Q: What is the target?

A: It is small ribosomal subunit protein bS16 from Candidatus Bipolaricaulota, and the binder is a 117-residue nanobody. All structures and binding outcomes here are computed, and none has been measured.

Q: The target sequence is: MAVKIRLKRMGKKRQPSYRIVVVEAASKRDGKTIDEIGHFNPLAEPEEIQLDIEAALEWLRRGAQPTPAARRLLSRMGVMKAFHEERFGRGAPEATAETPQAEEPGEEG

The starting nanobody is: EVQLVESGGGLVQPGGSLTLSCAASGFTSSIKLMAWYRQAPGKKRELVAYILSSGTPVYMKSVKGRFTISRDNAKNSVYLQMNSLRAEDTAVYYCAAQTRGKFYFYWGQGTLVTVSS

In silico complex, binder last:
Amino acid sequence: MAVKIRLKRMGKKRQPSYRIVVVEAASKRDGKTIDEIGHFNPLAEPEEIQLDIEAALEWLRRGAQPTPAARRLLSRMGVMKAFHEERFGRGAPEATAETPQAEEPGEEG
Amino acid sequence: EVQLVESGGGLVQPGGSLTLSCAASGFTSSIKLMAWYRQAPGKKRELVAYILSSGTPVYMKSVKGRFTISRDNAKNSVYLQMNSLRAEDTAVYYCAAQTRGKFYFYWGQGTLVTVSS
Repeated sequence: MAVKIRLKRMGKKRQPSYRIVVVEAASKRDGKTIDEIGHFNPLAEPEEIQLDIEAALEWLRRGAQPTPAARRLLSRMGVMKAFHEERFGRGAPEATAETPQAEEPGEEG
Repeated sequence: EVQLVESGGGLVQPGGSLTLSCAASGFTSSIKLMAWYRQAPGKKRELVAYILSSGTPVYMKSVKGRFTISRDNAKNSVYLQMNSLRAEDTAVYYCAAQTRGKFYFYWGQGTLVTVSS
């Protein structure tokens, strides 16, 4: 089953925020939320990313594909790096989230 | 009440070492993950390393090979051994913890690390 990790905008009108969710990939039936693994409040100071890191890693191990927006949050929390190190750390190239010249400061939170 | 208390910050010369400690108390749920974050002047708070309840550590690239995170589950404590310190490591270091069933982190007050000649 193909699944994606994406951001879902919350319906509260007073305070925009996002849930980090796992959904079935849009192939035939969309919109079904399988799991909720976090919350992102871009208006908090500092910005607040709340993420069940162990759950996120497990979904990545199962082949979940993060959308670009979700991937950026996962990277800021070190999840993409952790996933790479689990798979490639035994002699493979290191995680790539902070290559200085290829990833300008916008990738770092 | 829930508390995270950091210690071990200070002034150190480039190439030097420091060990940060953080003791957690007042938690009624098990702590699944403990972490160190840092915030340099004028920058956003960033992850340094975390350690899962299994003992599996995760490091950001900038500190891998220089920093070692460890935890003592019986004491609900986490440690950060920082070696080969550089000026860019200067920051306030924050201890953080995540408990079962929660997405949010509990935060300590921070301890200042200054790396300067």

Where do they meet?

A: The site spans target strands around E36 to H39 and Q50 to L51, and helices carrying I53, E54 and M77 to E85. The binder's CDR3 lies along the strands, while CDR1, CDR2 and nearby framework face the helices. Numbering is sequential along each chain, with no antibody scheme. Each mutant is made from the running best, initially this nanobody.

Q: Is there any binding benefit from Y50R with Y104I?

A: None, the pair is a large predicted liability. Binder Y50 rests against target I53, and binder Y104 against target Q50. The mutant cannot be placed reliably. A charge beside nonpolar I53 may be costly, but this pair doesn't separate the two substitutions.

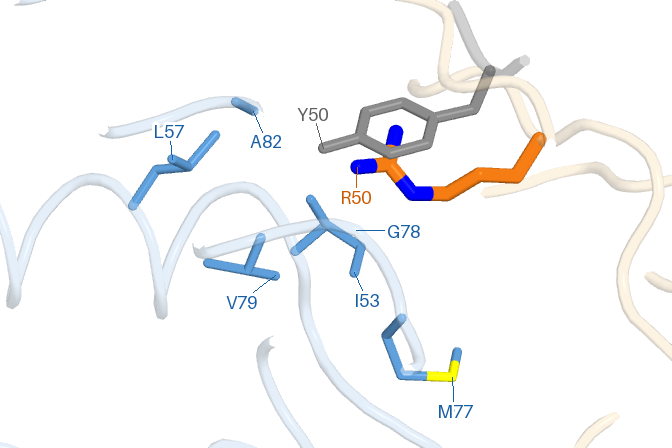
Y50R near target I53, M77 and G78, with the old side chain gray, the new one orange and target residues blue. The close-ups each come from a single predicted structure, whose polar contacts are dashed; the text goes by what most predictions agree on, which may be fewer bonds.

Q: Suppose L52H were present. Would the nanobody be a poorer binder?

A: Yes, it is predicted to be poorer. Binder L52, in CDR2, lies against target E54, and with histidine the binding arrangement becomes uncertain. A flat, more polar ring may fit less well than leucine's branched hydrocarbon.

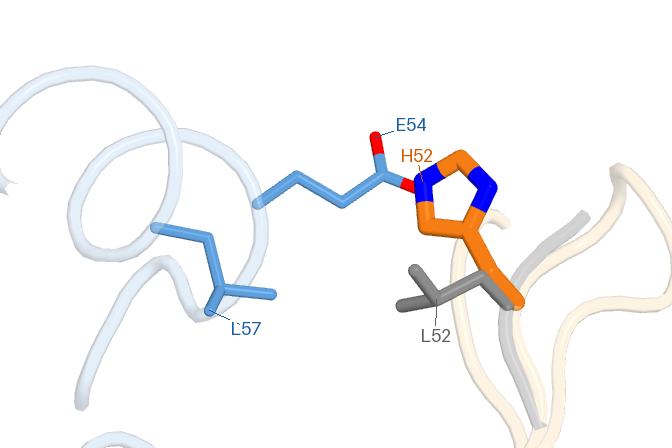
L52H laid onto the earlier pose, beside target E54 and L57.

Q: Is S53T likely to reinforce the interaction?

A: No, it is predicted to stay about as it is. Binder S53 only grazes target E54, whereas threonine, which also carries a hydroxyl, hydrogen-bonds to it. That bond brings no clear advantage, so serine stays.

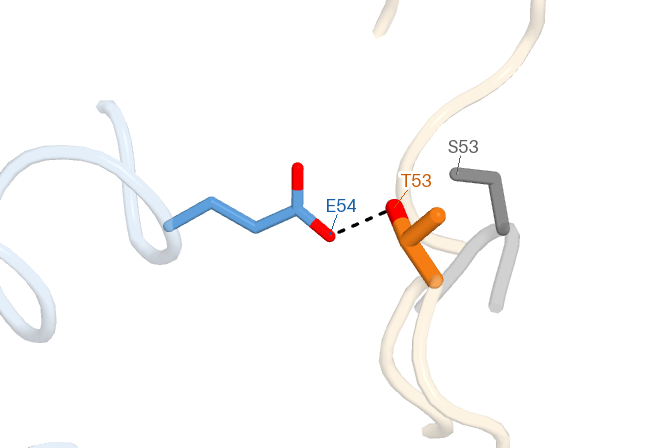
S53T beside target E54.

Q: Is L33K with F105Y predicted to improve on the running best?

A: No, it is a step backward. Binder L33 sits against target I53, and binder F105 brushes target L51, I53 and M77. No dependable pose emerges for the mutant. Both substitutions add polarity near hydrophobic side chains, so either could be responsible.

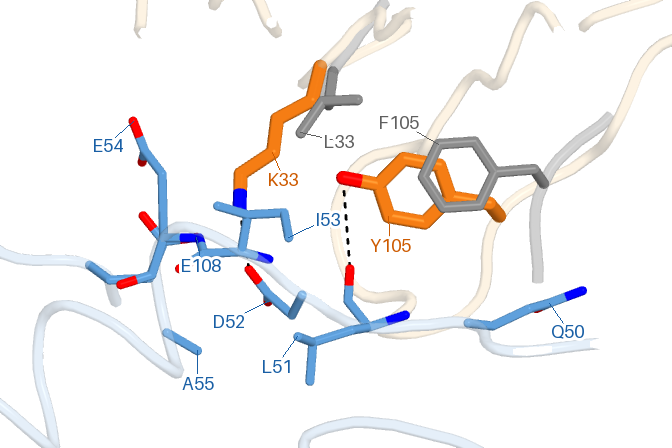
L33K and F105Y with target L51, D52, I53 and E54.

Q: How does Q98H compare with the running best?

A: It probably matches it. Binder Q98, in CDR3, hydrogen-bonds to the backbone of target L51, while histidine leans on target D52. The pose shifts, and the binder loses both V58's contact with target A82 and F103's backbone bond to target L51. The contacts don't explain why this costs so little. Glutamine stays.

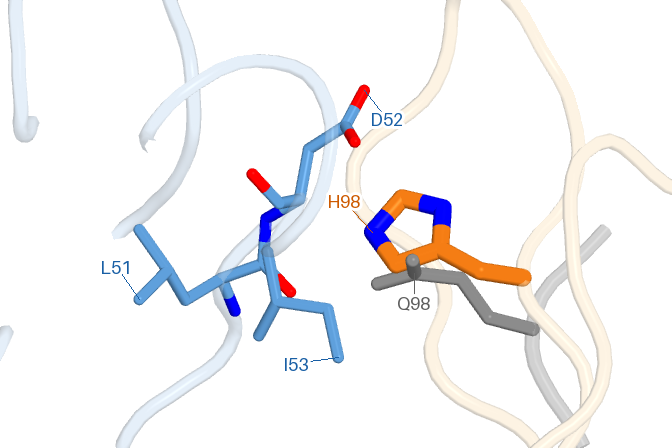
Q98H with target L51, D52 and I53.

Q: Does binding benefit from L33K with Y59F?

A: No, the predicted penalty is large. Binder L33 normally meets target I53, and binder Y59 only skims target K81 and E85. The mutant's contacts are uncertain. Both mutants containing L33K fare badly, which casts suspicion on the lysine without isolating it.

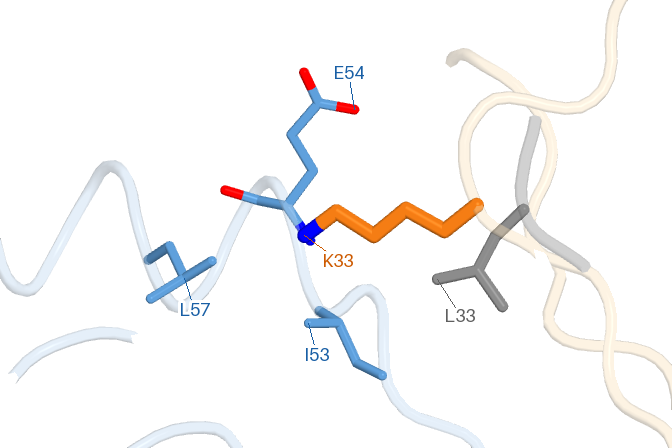
L33K near target I53, E54 and L57.

Q: Suppose Y50D were present. Would binding be poorer?

A: Yes, it is expected to be far poorer. The binder gives up the ring that covers target I53, and no convincing pose remains. Aspartate is short and charged, so it probably covers little of this surface and pays to shed its water.

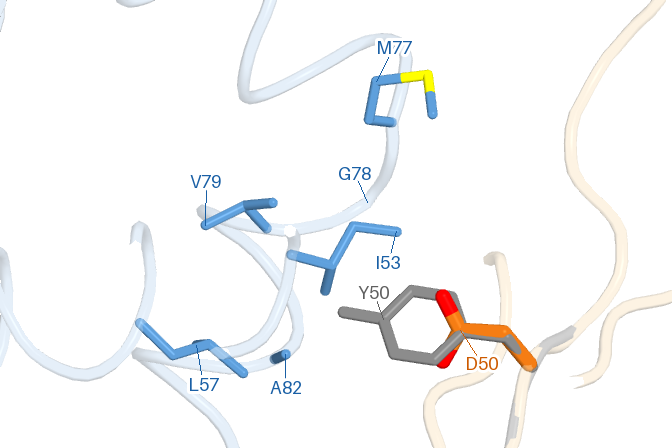
Y50D laid onto the earlier pose, near target I53, M77 and G78.

Q: Are L33I and F103E together likely to reinforce the interaction?

A: No, they are predicted to undermine it. Binder L33 touches target I53. Binder F103 nestles among target E36, I37, G38, Q50 and D52, and its backbone hydrogen-bonds to that of target L51. The mutant's placement is unresolved. Glutamate near two acidic residues is the likelier culprit, though isoleucine's different branching may matter too.

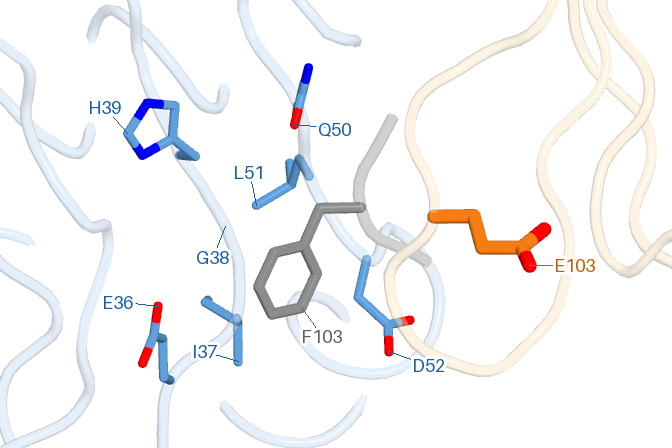
F103E laid onto the earlier pose, among target E36 to H39 and Q50 to D52.

Q: Is L52Y predicted to be an improvement on the running best?

A: No, it is a step backward. Leucine's contact with target E54 gives way to an uncertain pose. Since histidine also falls short, binder position 52 may accommodate rings poorly.

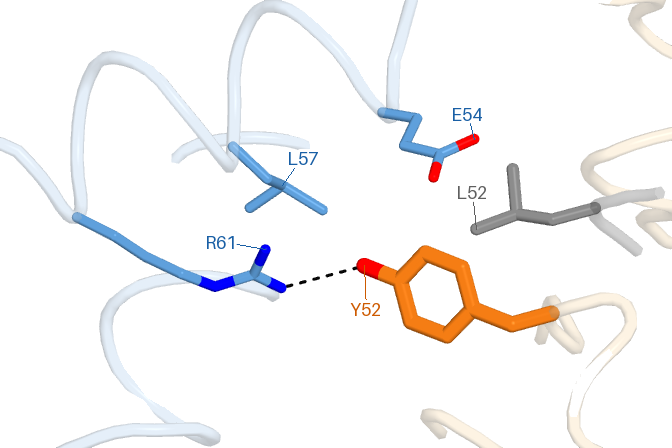
L52Y with target E54, L57 and R61.

Q: How does Y50R alone compare with the running best?

A: It probably underperforms by a wide margin. Tyrosine's packing against target I53 has no trustworthy replacement, and the loss doesn't require Y104I. With either charge disfavored, binder position 50 appears to need an uncharged side chain that can cover a nonpolar surface.

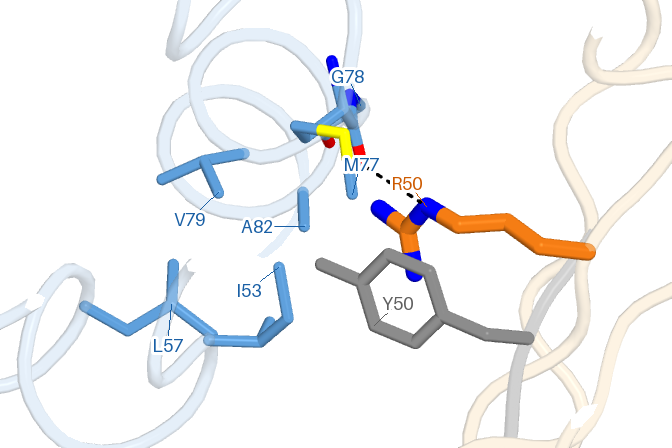
Y50R among target I53, L57, M77 and V79.

Q: Is there any binding benefit from Q98K with F103Q?

A: None, they are a predicted liability. Binder Q98 and F103 both hydrogen-bond to the backbone of target L51, and the phenyl ring lies against the target's strands. The mutant has no reliable placement. Glutamine could keep a backbone bond but cannot supply the ring's surface, and the lysine's share is unknown.

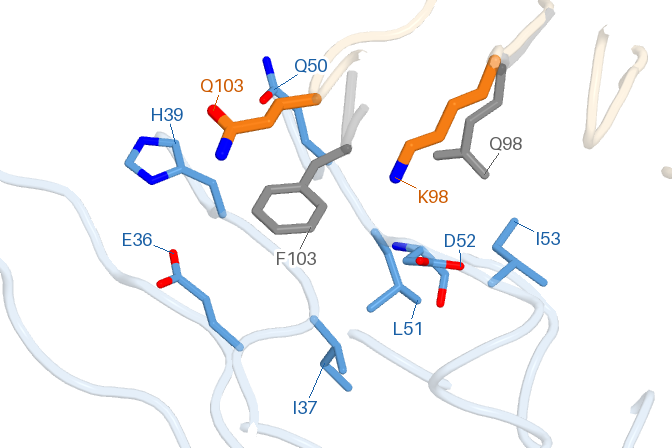
F103Q and Q98K laid onto the earlier pose, near target I37, Q50, L51 and D52.

Q: Suppose T56Y were present. Would the nanobody be a poorer binder?

A: No, it is predicted to be a far better one. Binder T56, in CDR2, makes no lasting contact, whereas tyrosine lies against target A82 and E85 and hydrogen-bonds to E85. Its length seems to bridge a gap to this helix. The pose also shifts, letting binder Y50 bond to the backbone of target M77, though binder K64 approaches the like-charged target K81. This mutant becomes the running best.

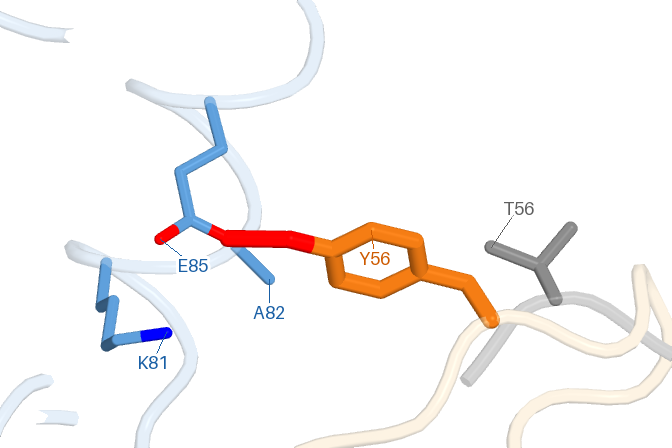
T56Y with target K81, A82 and E85.

Q: Is F103L likely to reinforce the interaction?

A: No, it is predicted to undermine it severely. Binder F103 now touches target E36 to H39 and Q50 to D52, and leucine leaves the pose in doubt. Hydrophobicity alone seems insufficient here, so the ring's size and flatness probably matter.

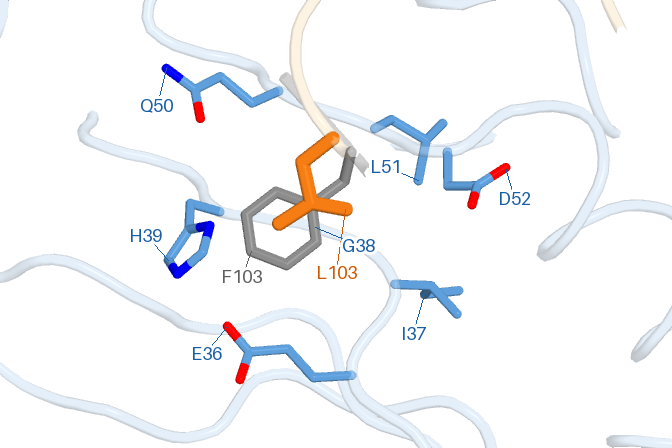
F103L among target E36 to H39 and Q50 to D52.

Q: Is L33F with S53K predicted to improve on the running best?

A: No, it is a long step backward. Binder L33 meets target I53, and binder S53 now hydrogen-bonds to target E54 through both backbone and side chain. The new contacts can't be established. Phenylalanine may crowd the site, or lysine may disrupt the close bonding to E54 despite its complementary charge.

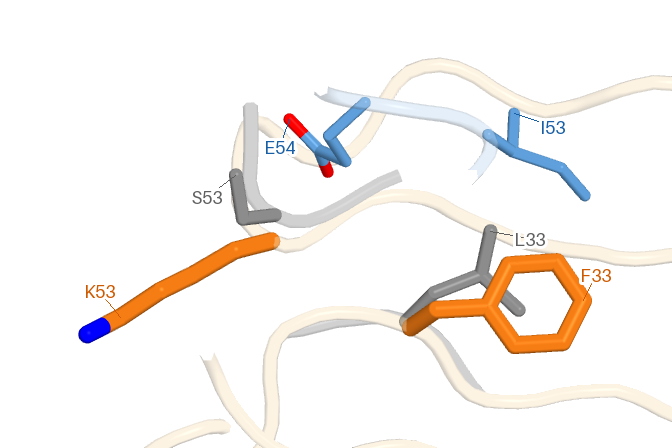
S53K and L33F laid onto the earlier pose, beside target I53 and E54.

Q: How does S53N compare with the running best?

A: It probably underperforms. Serine's hydrogen bonds to target E54 disappear, asparagine finds no steady partner, and neighboring binder L52 loses its contact with E54 too. Given that threonine is tolerated in the starting design, a compact hydroxyl side chain seems to suit this spot.

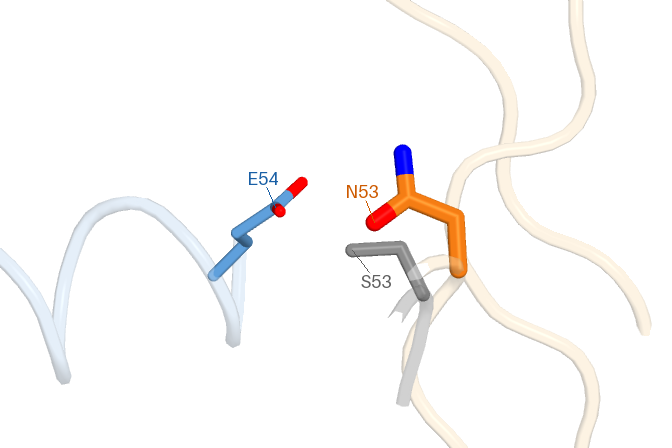
S53N beside target E54.

Q: Does binding benefit from Y59T with K102S?

A: Yes, there is a predicted benefit. Binder Y59 has no steady contact in the running best, while T59 hydrogen-bonds through its backbone to target K81. Binder position 102 only grazes target D52 before and after. The new bond may explain the gain, but neither substitution is isolated. Both join T56Y in the running best.

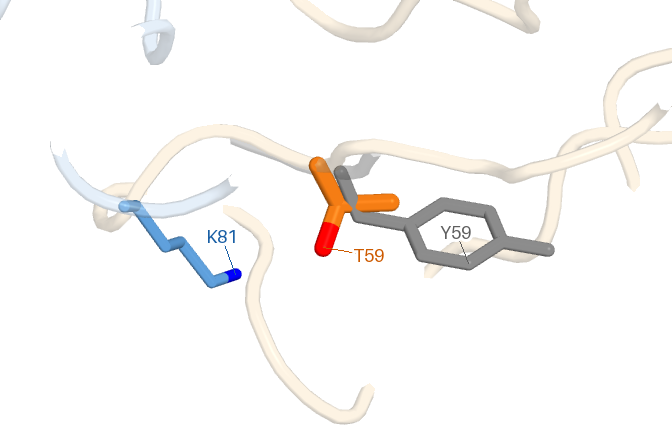
Y59T beside target K81.

Q: Suppose P57Y were present. Would binding be poorer?

A: Yes, it is expected to be far poorer. Binder P57 just brushes target R90, and tyrosine holds no contact. The pose shifts, separating binder L47, Y50 and L52 from target M77, G78 and L57 respectively, and bringing binder K44 near the like-charged target R76. New packing by binder M60 and F105 doesn't compensate. Proline's rigidity may be what holds CDR2 in shape.

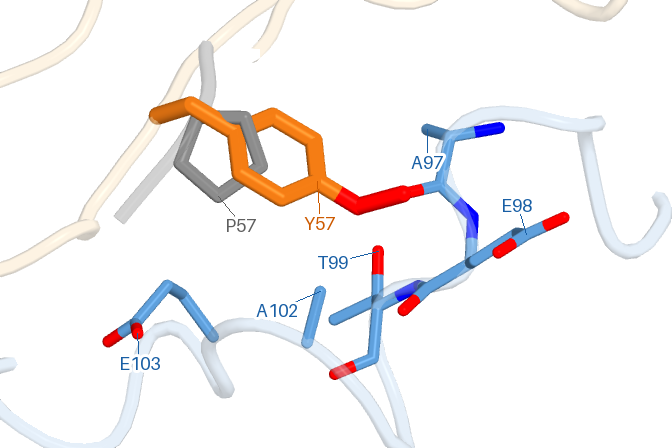
P57Y with the old binder laid onto the new pose, near target A97, E98 and T99.

Q: Are S30R and Y50M together likely to reinforce the interaction?

A: Yes, they are predicted to reinforce it. Binder position 30 has no steady contact either way. Binder Y50 touches target I53 and hydrogen-bonds to the backbone of target M77 and G78, while methionine gives up those bonds and fits against I53 and G78. Elsewhere, binder F105 gains contact with target I53, binder F103 loses target E36, and binder K44 nears target R76. A flexible nonpolar chain plausibly suits this patch, though the credit can't be divided. Both substitutions carry forward.

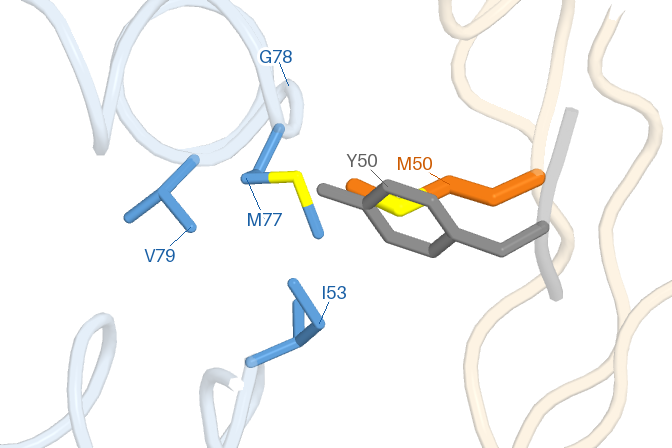
Y50M with target I53, M77, G78 and V79.

Q: Is P57D with T59F predicted to improve on the running best?

A: No, it falls far behind. Binder P57 has no steady contact, while aspartate forms a salt bridge with target R90. Binder position 59 skims target K81 either way. Despite some new contacts elsewhere, binder L47 and L52 lose their packing against target M77 and E54, and binder Y56 loses its hydrogen bond to target E85. Removing proline may again disturb CDR2, although T59F could contribute.

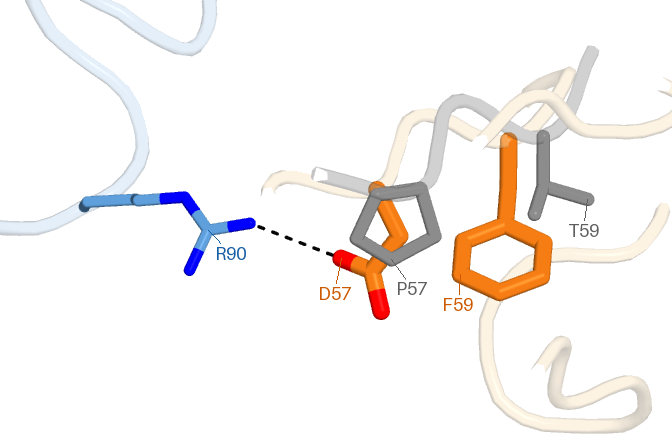
P57D and T59F with target R90.

Q: Which design is best overall?

A: The one carrying S30R, Y50M, T56Y, Y59T and K102S. Its interface is confidently modelled, and it is predicted to bind far better than the start.

Its sequence is: EVQLVESGGGLVQPGGSLTLSCAASGFTSRIKLMAWYRQAPGKKRELVAMILSSGYPVTMKSVKGRFTISRDNAKNSVYLQMNSLRAEDTAVYYCAAQTRGSFYFYWGQGTLVTVSS

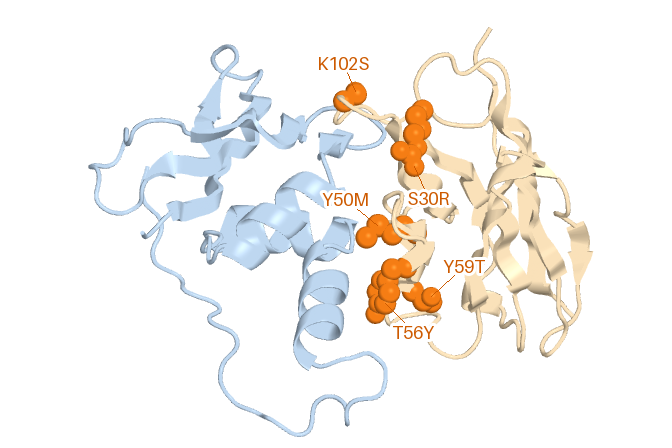
The whole final complex, with the target pale blue, the binder pale orange and side chains that differ from the start as orange spheres.

Q: What does this target want from a binder?

A: Along the target's strands, the predictions favor phenylalanine at binder position 103, with its backbone bonded to target L51. Around target I53 and M77, they favor a nonpolar surface, supplied by binder L33, L47, M50 and F105. Beside target E54, they prefer leucine at binder position 52 and a small hydroxyl side chain at 53. The clearest single gain is tyrosine at binder position 56, reaching target E85. Binder M50 and T59 look useful, but each is supported only as half of a pair.

The predictions disfavor charge at binder position 50, rings at 52, longer side chains at 53, and replacing F103 or P57, even though that proline scarcely meets the target. Keeping binder L33 also looks prudent, although it is never varied alone.